# Nanobody Substitutions against a Bacterial DUF1330 Protein

The target is a DUF1330 domain-containing protein from Bacteria.

Target sequence: MKIYLIINAIPNPSNMQDVQEYLGKIMPLFMQYSGSKIERFQIAEQLIGNSGIKMVGIFEFPDTQNIKDMLESDAFKSLSELRAKAFTQLDLFIGNPF

Starting nanobody, numbered sequentially from its first residue: QVQLQESGGGLVQAGGSLRLSCAASGNISSFFLMGWYRQAPGKERELVASIFNNGGTYYADSVKGRFTISRDNAKNTVYLQMNSLKPEDTAVYYCAAIKPGRGLWGWLDGDGVDYWGQGTQVTVSS

Folding the sequences together gives this model.
């Protein structure tokens, strides 16, 4: 069964270079844990609500354990300070296909 | 329509330096970001360095401390100063740019890049 990592984010507009650095480090880490890109969105316009989310990413993984192992890895944990500088909001979700 | 043209490549001995230039036919200050990718034989294209419209920069770990990206808005040119070159830096180097609204996702792996240059060969001999 395929599992999806869903990412909602608001980048820190003063630190776009930190966003670039974080994404450059996290994308190979997704691939190392067998994740693959499904689709990535720059939000053009929020129609309803006030979340302010600007970036959405969807990645496919073989199962939930791949994602959990990645989150527990030293590589992922080592990015925590950079992640906090890069985003004012970053939410990660595990999604099941409906 | 914007065109990007790289120059400055060539053959250099290990430890040497080269400066790549990327001349744009349009106003580079209007891009969200510009940068350099490289592709070595048998390898995938990889992002090397980026410069954002606010002056911020990013470097791949393999080149940090050795490469410097800069721009000259008056000349519509982006530069890559490459110092302490190593044989593993041998590749075709490509200039690339994306417009505002495309966001950072298009830049991460080269998907959705709005403009590519033709490439310039850099060869570093041991």
């Amino acid at each position: 069964m395929k599992i999806y990592l869903i990412i909602n984010a608001i980048p820190n507009p003063s630190n776009m270079q930190d966003v670039q650095e974080y994404l450059g480090k996290i994308m190979p880490l997704f691939m190392q844990y067998s994740g693959s890109k499904i689709e990535r969105f720059q939000i053009a316009e929020q129609l309803i609500g006030n979340s302010g989310i600007k970036m959405v990413g969807i990645f496919e993984f073989p199962d939930t354990q791949n994602i959990k192992d990645m989150l527990e890895s030293d590589a992922f944990k080592s990015l925590s300070e950079l992640r906090a500088k890069a985003f004012t909001q970053l939410d990660l979700f595990i999604g099941n296909p409906f | 329509q914007v065109q990007l043209q790289e120059s400055g490549g060539g053959l250099v001995q290990a430890g040497g330096s080269l400066r790549l230039s990327c001349a744009a036919s349009g106003n580079i200050s209007s891009f969200f970001l510009m940068g350099w990718y490289r592709q070595a034989p048998g390898k995938e294209r990889e992002l090397v360095a980026s410069i954002f419209n606010n002056g911020g920069t990013y470097y791949a770990d393999s080149v940090k401390g050795r490469f410097t990206i800069s721009r000259d808005n008056a000349k519509n040119t982006v530069y890559l100063q490459m110092n302490s070159l190593k044989p593993e830096d041998t590749a075709v180097y490509y200039c690339a740019a994306i417009k505002p609204g495309r966001g950072l996702w298009g830049w991460l792996d080269g998907d959705g890049v709005d403009y590519w240059g033709q490439g310039t060969q850099v060869t570093v001999s041991s």

Every structure and every binding outcome below was computed, not measured in a laboratory.

## 1. G101T

This mutant carries one substitution in CDR3, G101T, and its computed binding matches that of the starting nanobody, which therefore remains the reference. Glycine has no side chain; threonine brings a small one with a hydroxyl and a methyl group. Neither version is placed reliably against the target, so the contacts of residue 101 are unknown before and after, and they cannot explain the tie.

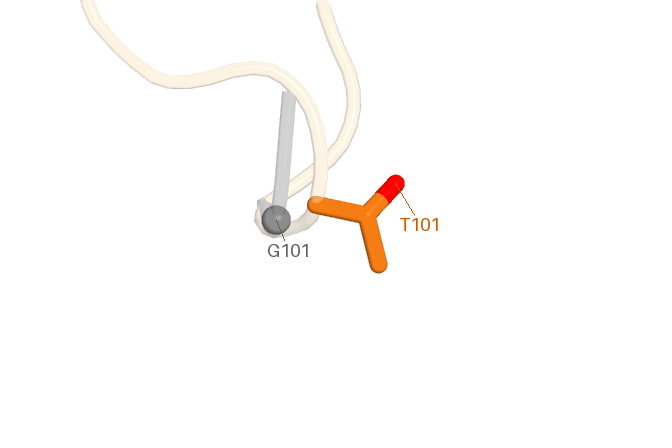
Close-up of G101T, with the old side chain in gray and the new one in orange; no residue of the target, which would be blue, is close enough to be drawn. These views use one predicted model apiece and draw its polar contacts as dashes; the description keeps to bonds found in a majority of the models.

## 2. G56N/G103N/L104F

One substitution falls in CDR2 (G56N) and two in CDR3 (G103N and L104F). Predicted affinity is essentially unchanged, and the reference stays as it was. Two glycines gain polar amide side chains, while leucine gives way to a larger, aromatic but still nonpolar phenylalanine. No trustworthy pose shows what these residues touch. A tie for the trio also cannot reveal whether one substitution helps while another hurts.

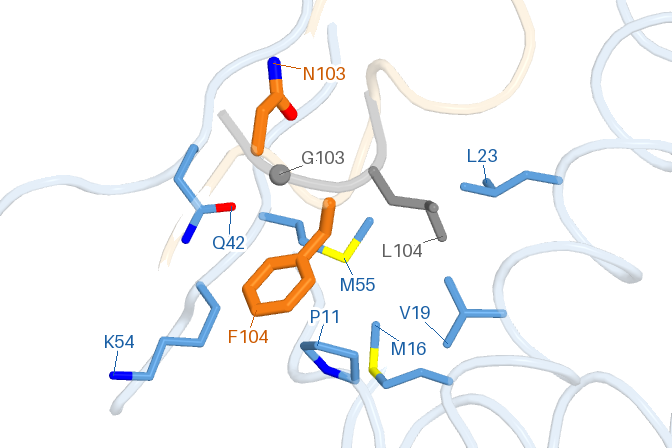
Close-up of L104F and G103N, with target residues including M16, V19, L23, Q42 and M55.

## 3. L104S/W105Q/L108E

All three substitutions sit in CDR3, and together they make the mutant inferior to the reference by the score; none is kept. Each replaces a nonpolar side chain with a polar one, and L108E also adds a negative charge. A plausible reading is that this loop needs some of its greasy surface. The modelled contacts are too uncertain to test that, or to say which substitution costs most.

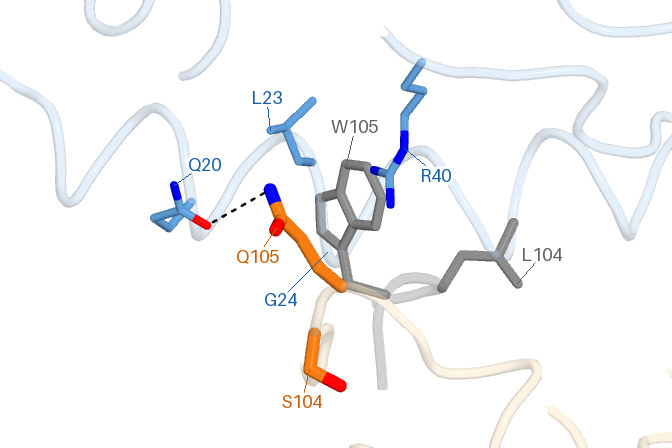
Close-up of W105Q and L104S, the old binder laid onto the new pose, with target residues Q20, L23, G24 and R40.

## 4. G56N/G101T

Here the CDR2 substitution G56N is paired with G101T in CDR3. Computed binding neither rises nor falls appreciably, so the reference is again retained. Both positions exchange a bare glycine for a small polar side chain able to hydrogen-bond. Whether either finds a partner on the target is unclear, because the placement of both nanobodies remains unreliable.

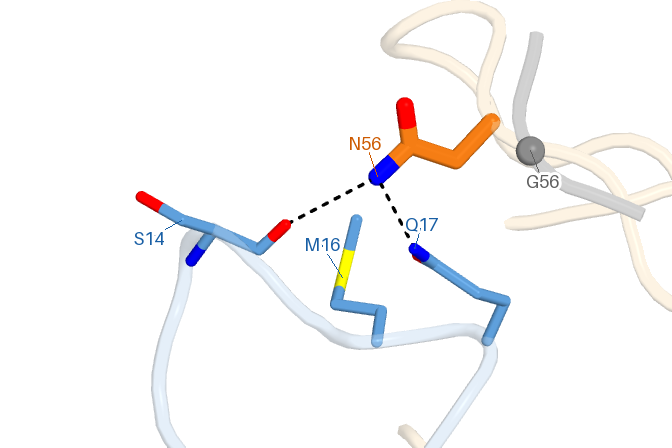
Close-up of G56N, with target residues S14, M16 and Q17.

## 5. L104T/W105F/D109N

With these three CDR3 substitutions, predicted affinity decreases, and the reference does not change. L104T shortens a nonpolar side chain and makes it more polar, W105F keeps an aromatic ring but a smaller one, and D109N removes a negative charge. Lost nonpolar bulk at 104 and 105 may contribute. That remains an inference: the pose is uncertain and the three effects are not separated.

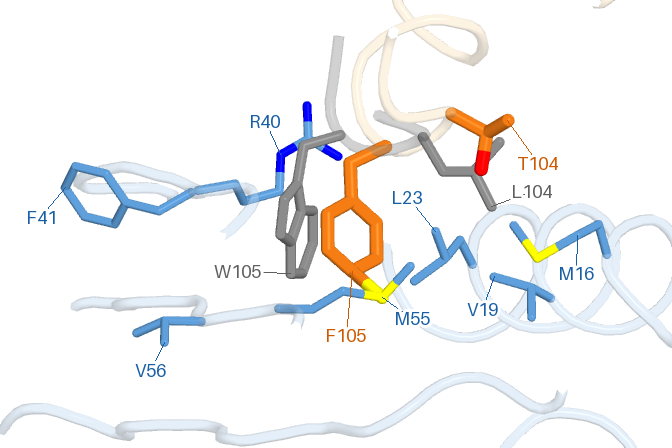
Close-up of W105F and L104T, with target residues including M16, V19, L23, R40 and M55.

## 6. F32Y/G56L/G101D

This mutant alters all three binding loops: F32Y in CDR1, G56L in CDR2 and G101D in CDR3. It is inferior by the score, and the reference stands. The substitutions add a hydroxyl to an aromatic ring, a nonpolar side chain where there was none, and a negative charge. Any of them could be responsible, since no dependable contacts are available for either version.

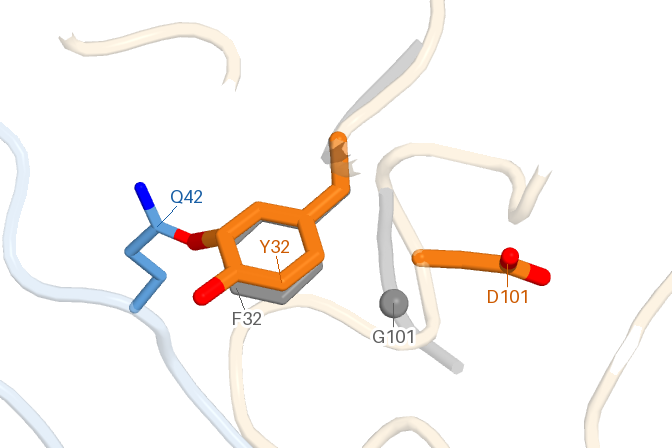
Close-up of F32Y and G101D, the old binder laid onto the new pose, with target residue Q42.

## 7. S50H

S50H, in CDR2, is tested alone, and computed binding goes down. The reference keeps its serine. Histidine is much bulkier than serine, so crowding is one possible cause. Because this is a single substitution, the drop belongs to position 50, but the mechanism stays open: the model does not settle what either side chain touches.

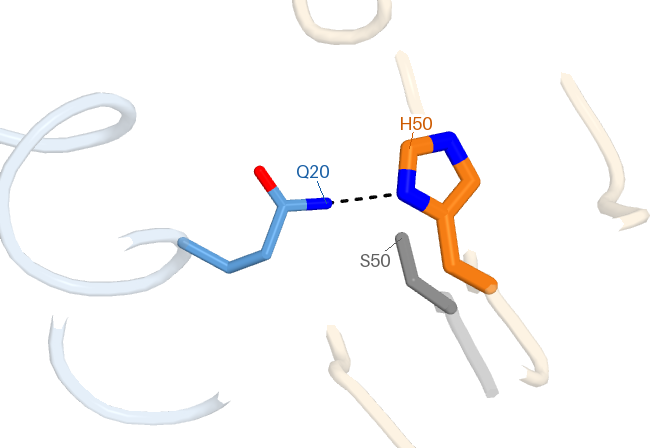
Close-up of S50H, with target residue Q20.

## 8. S50T/L108I

S50T in CDR2 joins L108I in CDR3, and the pair lowers predicted affinity. Neither is carried forward. Both are conservative: threonine is serine with an extra methyl group, and isoleucine has the same atoms as leucine in a different shape. Limited room at position 50 might be part of the story, but L108I could equally be at fault, and there is no reliable pose to consult.

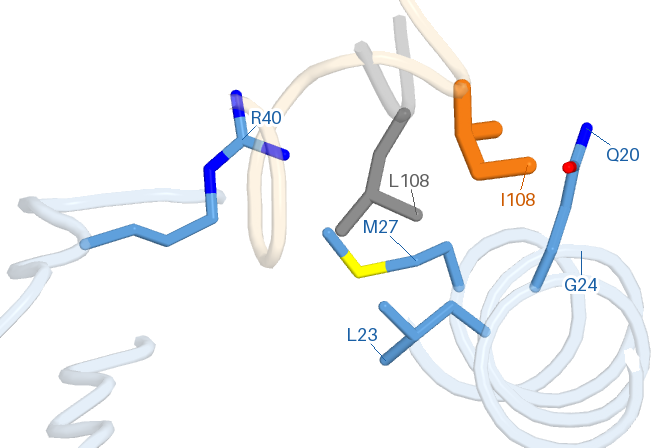
Close-up of L108I, with target residues Q20, L23, G24, M27 and R40.

## 9. P100A

The single substitution P100A, in CDR3, leaves the mutant level with the reference, which is unchanged. Proline restricts the backbone, whereas alanine allows more freedom and has a smaller side chain. By prediction, neither property matters much here. The contacts offer no further explanation, as the loop's position on the target is still not resolved with confidence.

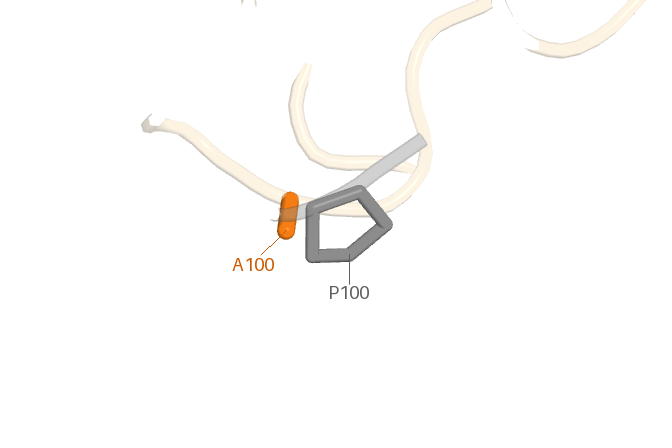
Close-up of P100A; no target residue is close enough to be drawn.

## 10. I98A/D111E

I98A and D111E both lie in CDR3, and the mutant carrying them is superior by the score. Both substitutions are kept, making this the new reference. A pose can now be read: A98 has no lasting contact with the target, while E111 forms a salt bridge with the target's R40. Glutamate has the same charge as aspartate but a longer side chain, which may help it reach that arginine. The old contacts were unresolved and the substitutions came together, so the credit cannot be assigned.

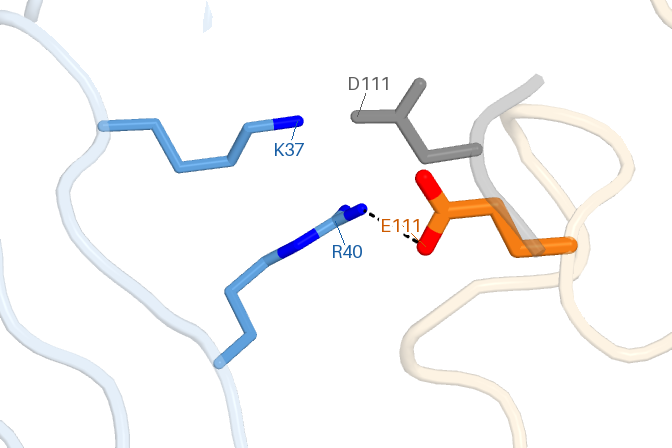
Close-up of D111E, with target residues K37 and R40.

## 11. G103A

For G103A, a lone CDR3 substitution, predicted affinity decreases against the new reference, and G103 is retained. In the reference, this glycine makes only a slight contact with the target's Q42. With alanine, the pose is no longer reliable, so the lost contacts cannot be listed. One added methyl group is evidently unfavorable in the computation, but the contacts do not show why.

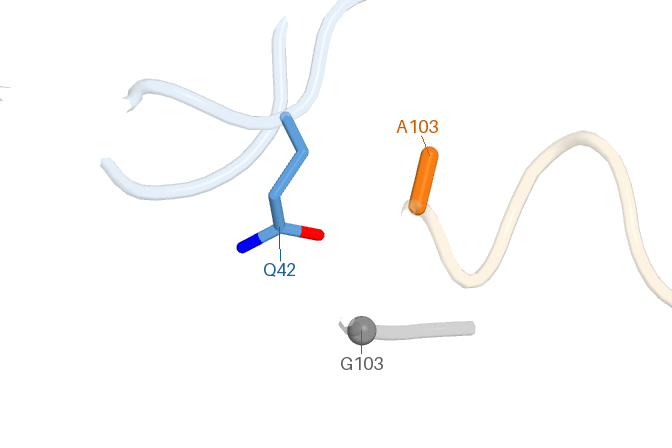
Close-up of G103A, with target residue Q42.

## 12. P100D/G101T/W107Y

Three CDR3 substitutions, P100D, G101T and W107Y, arrive together, and computed binding goes up. All three enter the reference. D100 gains only a slight contact with the target's Q42, but T101 now hydrogen-bonds to Q42, which G101 merely grazed. W107 had brushed Q20; Y107 instead packs against G24 and M27.

The loop also shifts. The backbones of R102 and G103 gain hydrogen bonds to Q42 and Q20, and framework residue L47 packs against Q20. In exchange, W105 loses its hydrogen bonds to R40 and to the backbone of F41, along with its packing on V56. The new contacts appear to outweigh the lost ones, though no single substitution can claim the gain.

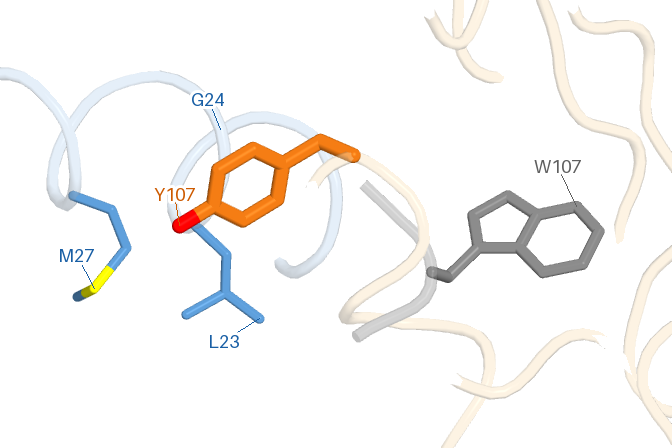
Close-up of W107Y, the old binder laid onto the new pose, with target residues L23, G24 and M27.

## 13. G56N

G56N returns in CDR2, this time alone, and the mutant is superior to the reference by the score. N56 is carried forward. G56 hardly met the target's Q17; the side chain of N56 hydrogen-bonds to Q17 and to the backbone of S14, and also packs against Q17. The likely reason is simple: a polar amide suits these polar partners, and glycine has no side chain to offer them.

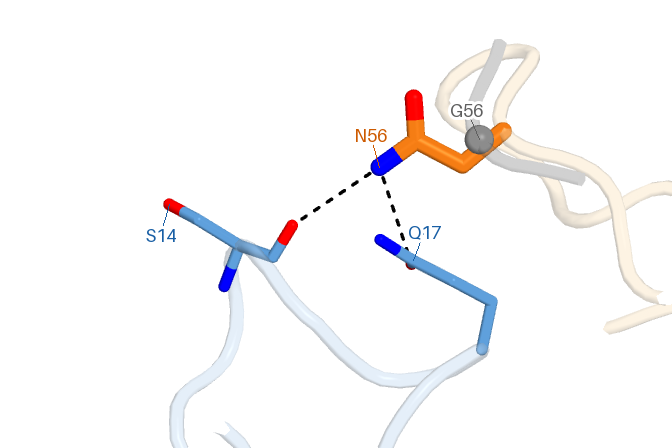
Close-up of G56N, with target residues S14 and Q17.

## 14. R102L

R102L, a single CDR3 substitution, decreases predicted affinity, so the reference keeps its arginine. R102 packs against the target's Q42 and also hydrogen-bonds to it through its own backbone. L102 preserves the packing but not the backbone hydrogen bond. That loss probably accounts for at least part of the decline.

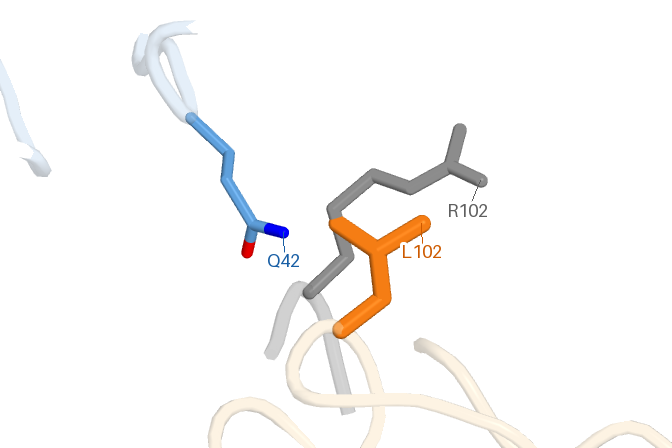
Close-up of R102L, with target residue Q42.

## 15. N56G/D100E/L104I

This mutant reverses the CDR2 substitution with N56G and adds D100E and L104I in CDR3. Computed binding falls sharply, and all three are rejected. G56 keeps only a faint contact with Q17, without the hydrogen bonds to Q17 and S14. E100 loses D100's slight contact with Q42, and I104 still packs on M16 and V19 but trades Q20 for M55.

W105 regains contacts with R40, F41 and V56, while G103 loses its backbone hydrogen bond to Q20 and Y107 its packing on G24. Losing N56 probably contributes, given its effect when tested alone, but the shares of the other two are unknown.

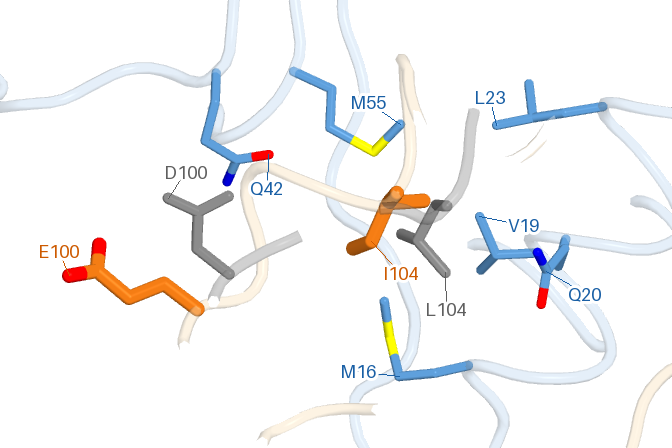
Close-up of L104I and D100E, with target residues including M16, V19, Q20, Q42 and M55.

## 16. L33V/Y107R

L33V in CDR1 is combined with Y107R in CDR3, and the mutant is far inferior by the score. The reference is unchanged. L33 touches the target's Q20 only lightly, whereas Y107 packs against L23, G24 and M27 and its side chain hydrogen-bonds to the backbone of L23. The mutant has no dependable pose. Arginine's charge and lack of an aromatic ring probably suit this largely nonpolar patch poorly, although L33V may share the blame.

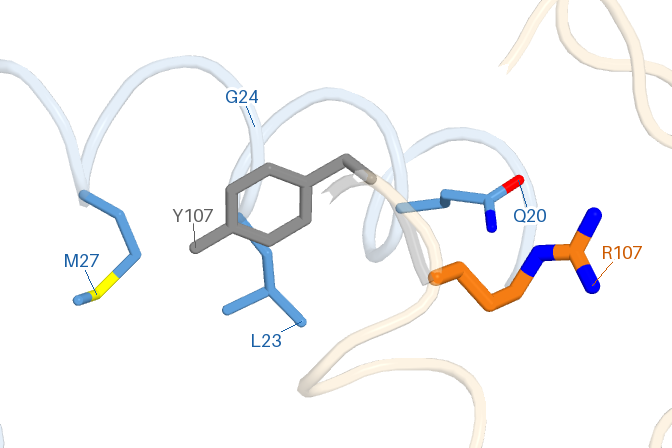
Close-up of Y107R, the mutant laid onto the earlier design's pose, with target residues Q20, L23, G24 and M27.

## The final reference

The best design overall is the mutant from trial 13, carrying G56N/I98A/P100D/G101T/W107Y/D111E. Its predicted affinity is far higher than the starting nanobody's, and its modelled interface is held with moderate confidence.

Final sequence: QVQLQESGGGLVQAGGSLRLSCAASGNISSFFLMGWYRQAPGKERELVASIFNNGNTYYADSVKGRFTISRDNAKNTVYLQMNSLKPEDTAVYYCAAAKDTRGLWGYLDGEGVDYWGQGTQVTVSS

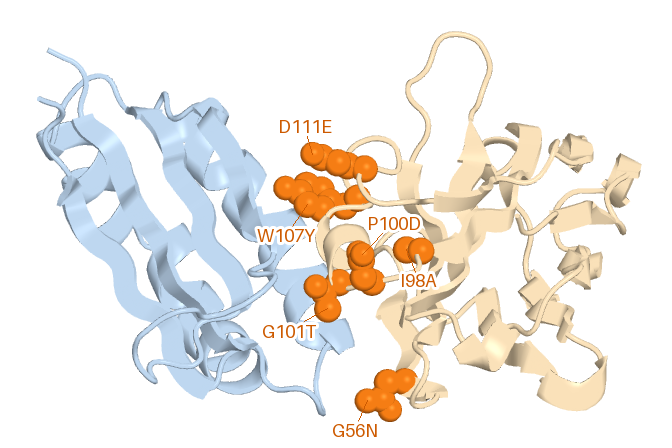
The whole final complex, with the target in pale blue, the binder in pale orange and the side chains that differ from the start as orange spheres.

## What this target wants from a binder

The predictions favor a polar side chain at binder position 56, where asparagine reaches the target's S14 and Q17; this is the clearest lesson, because G56N was isolated. Serine at 50 hydrogen-bonds to Q20, and replacing it with histidine alone was unfavorable.

Nonpolar and aromatic side chains cover the neighboring helical surface: F32 and F52 meet M16, L104 packs on M16, V19 and Q20, and W105 and Y107 share L23 and M27. Polar replacements at 104 and 105, and arginine at 107, appeared only in losing combinations, so avoiding them is sensible but not proven.

Charge matters at the edges, where K64 pairs with the target's E21, and E111 with K37 and R40. An acid at 111 therefore looks suitable, though the benefit of glutamate over aspartate was never isolated. Around Q42, the predictions favor threonine at 101, with the same caution, and keeping R102 and G103, since R102L and G103A each lowered computed binding alone.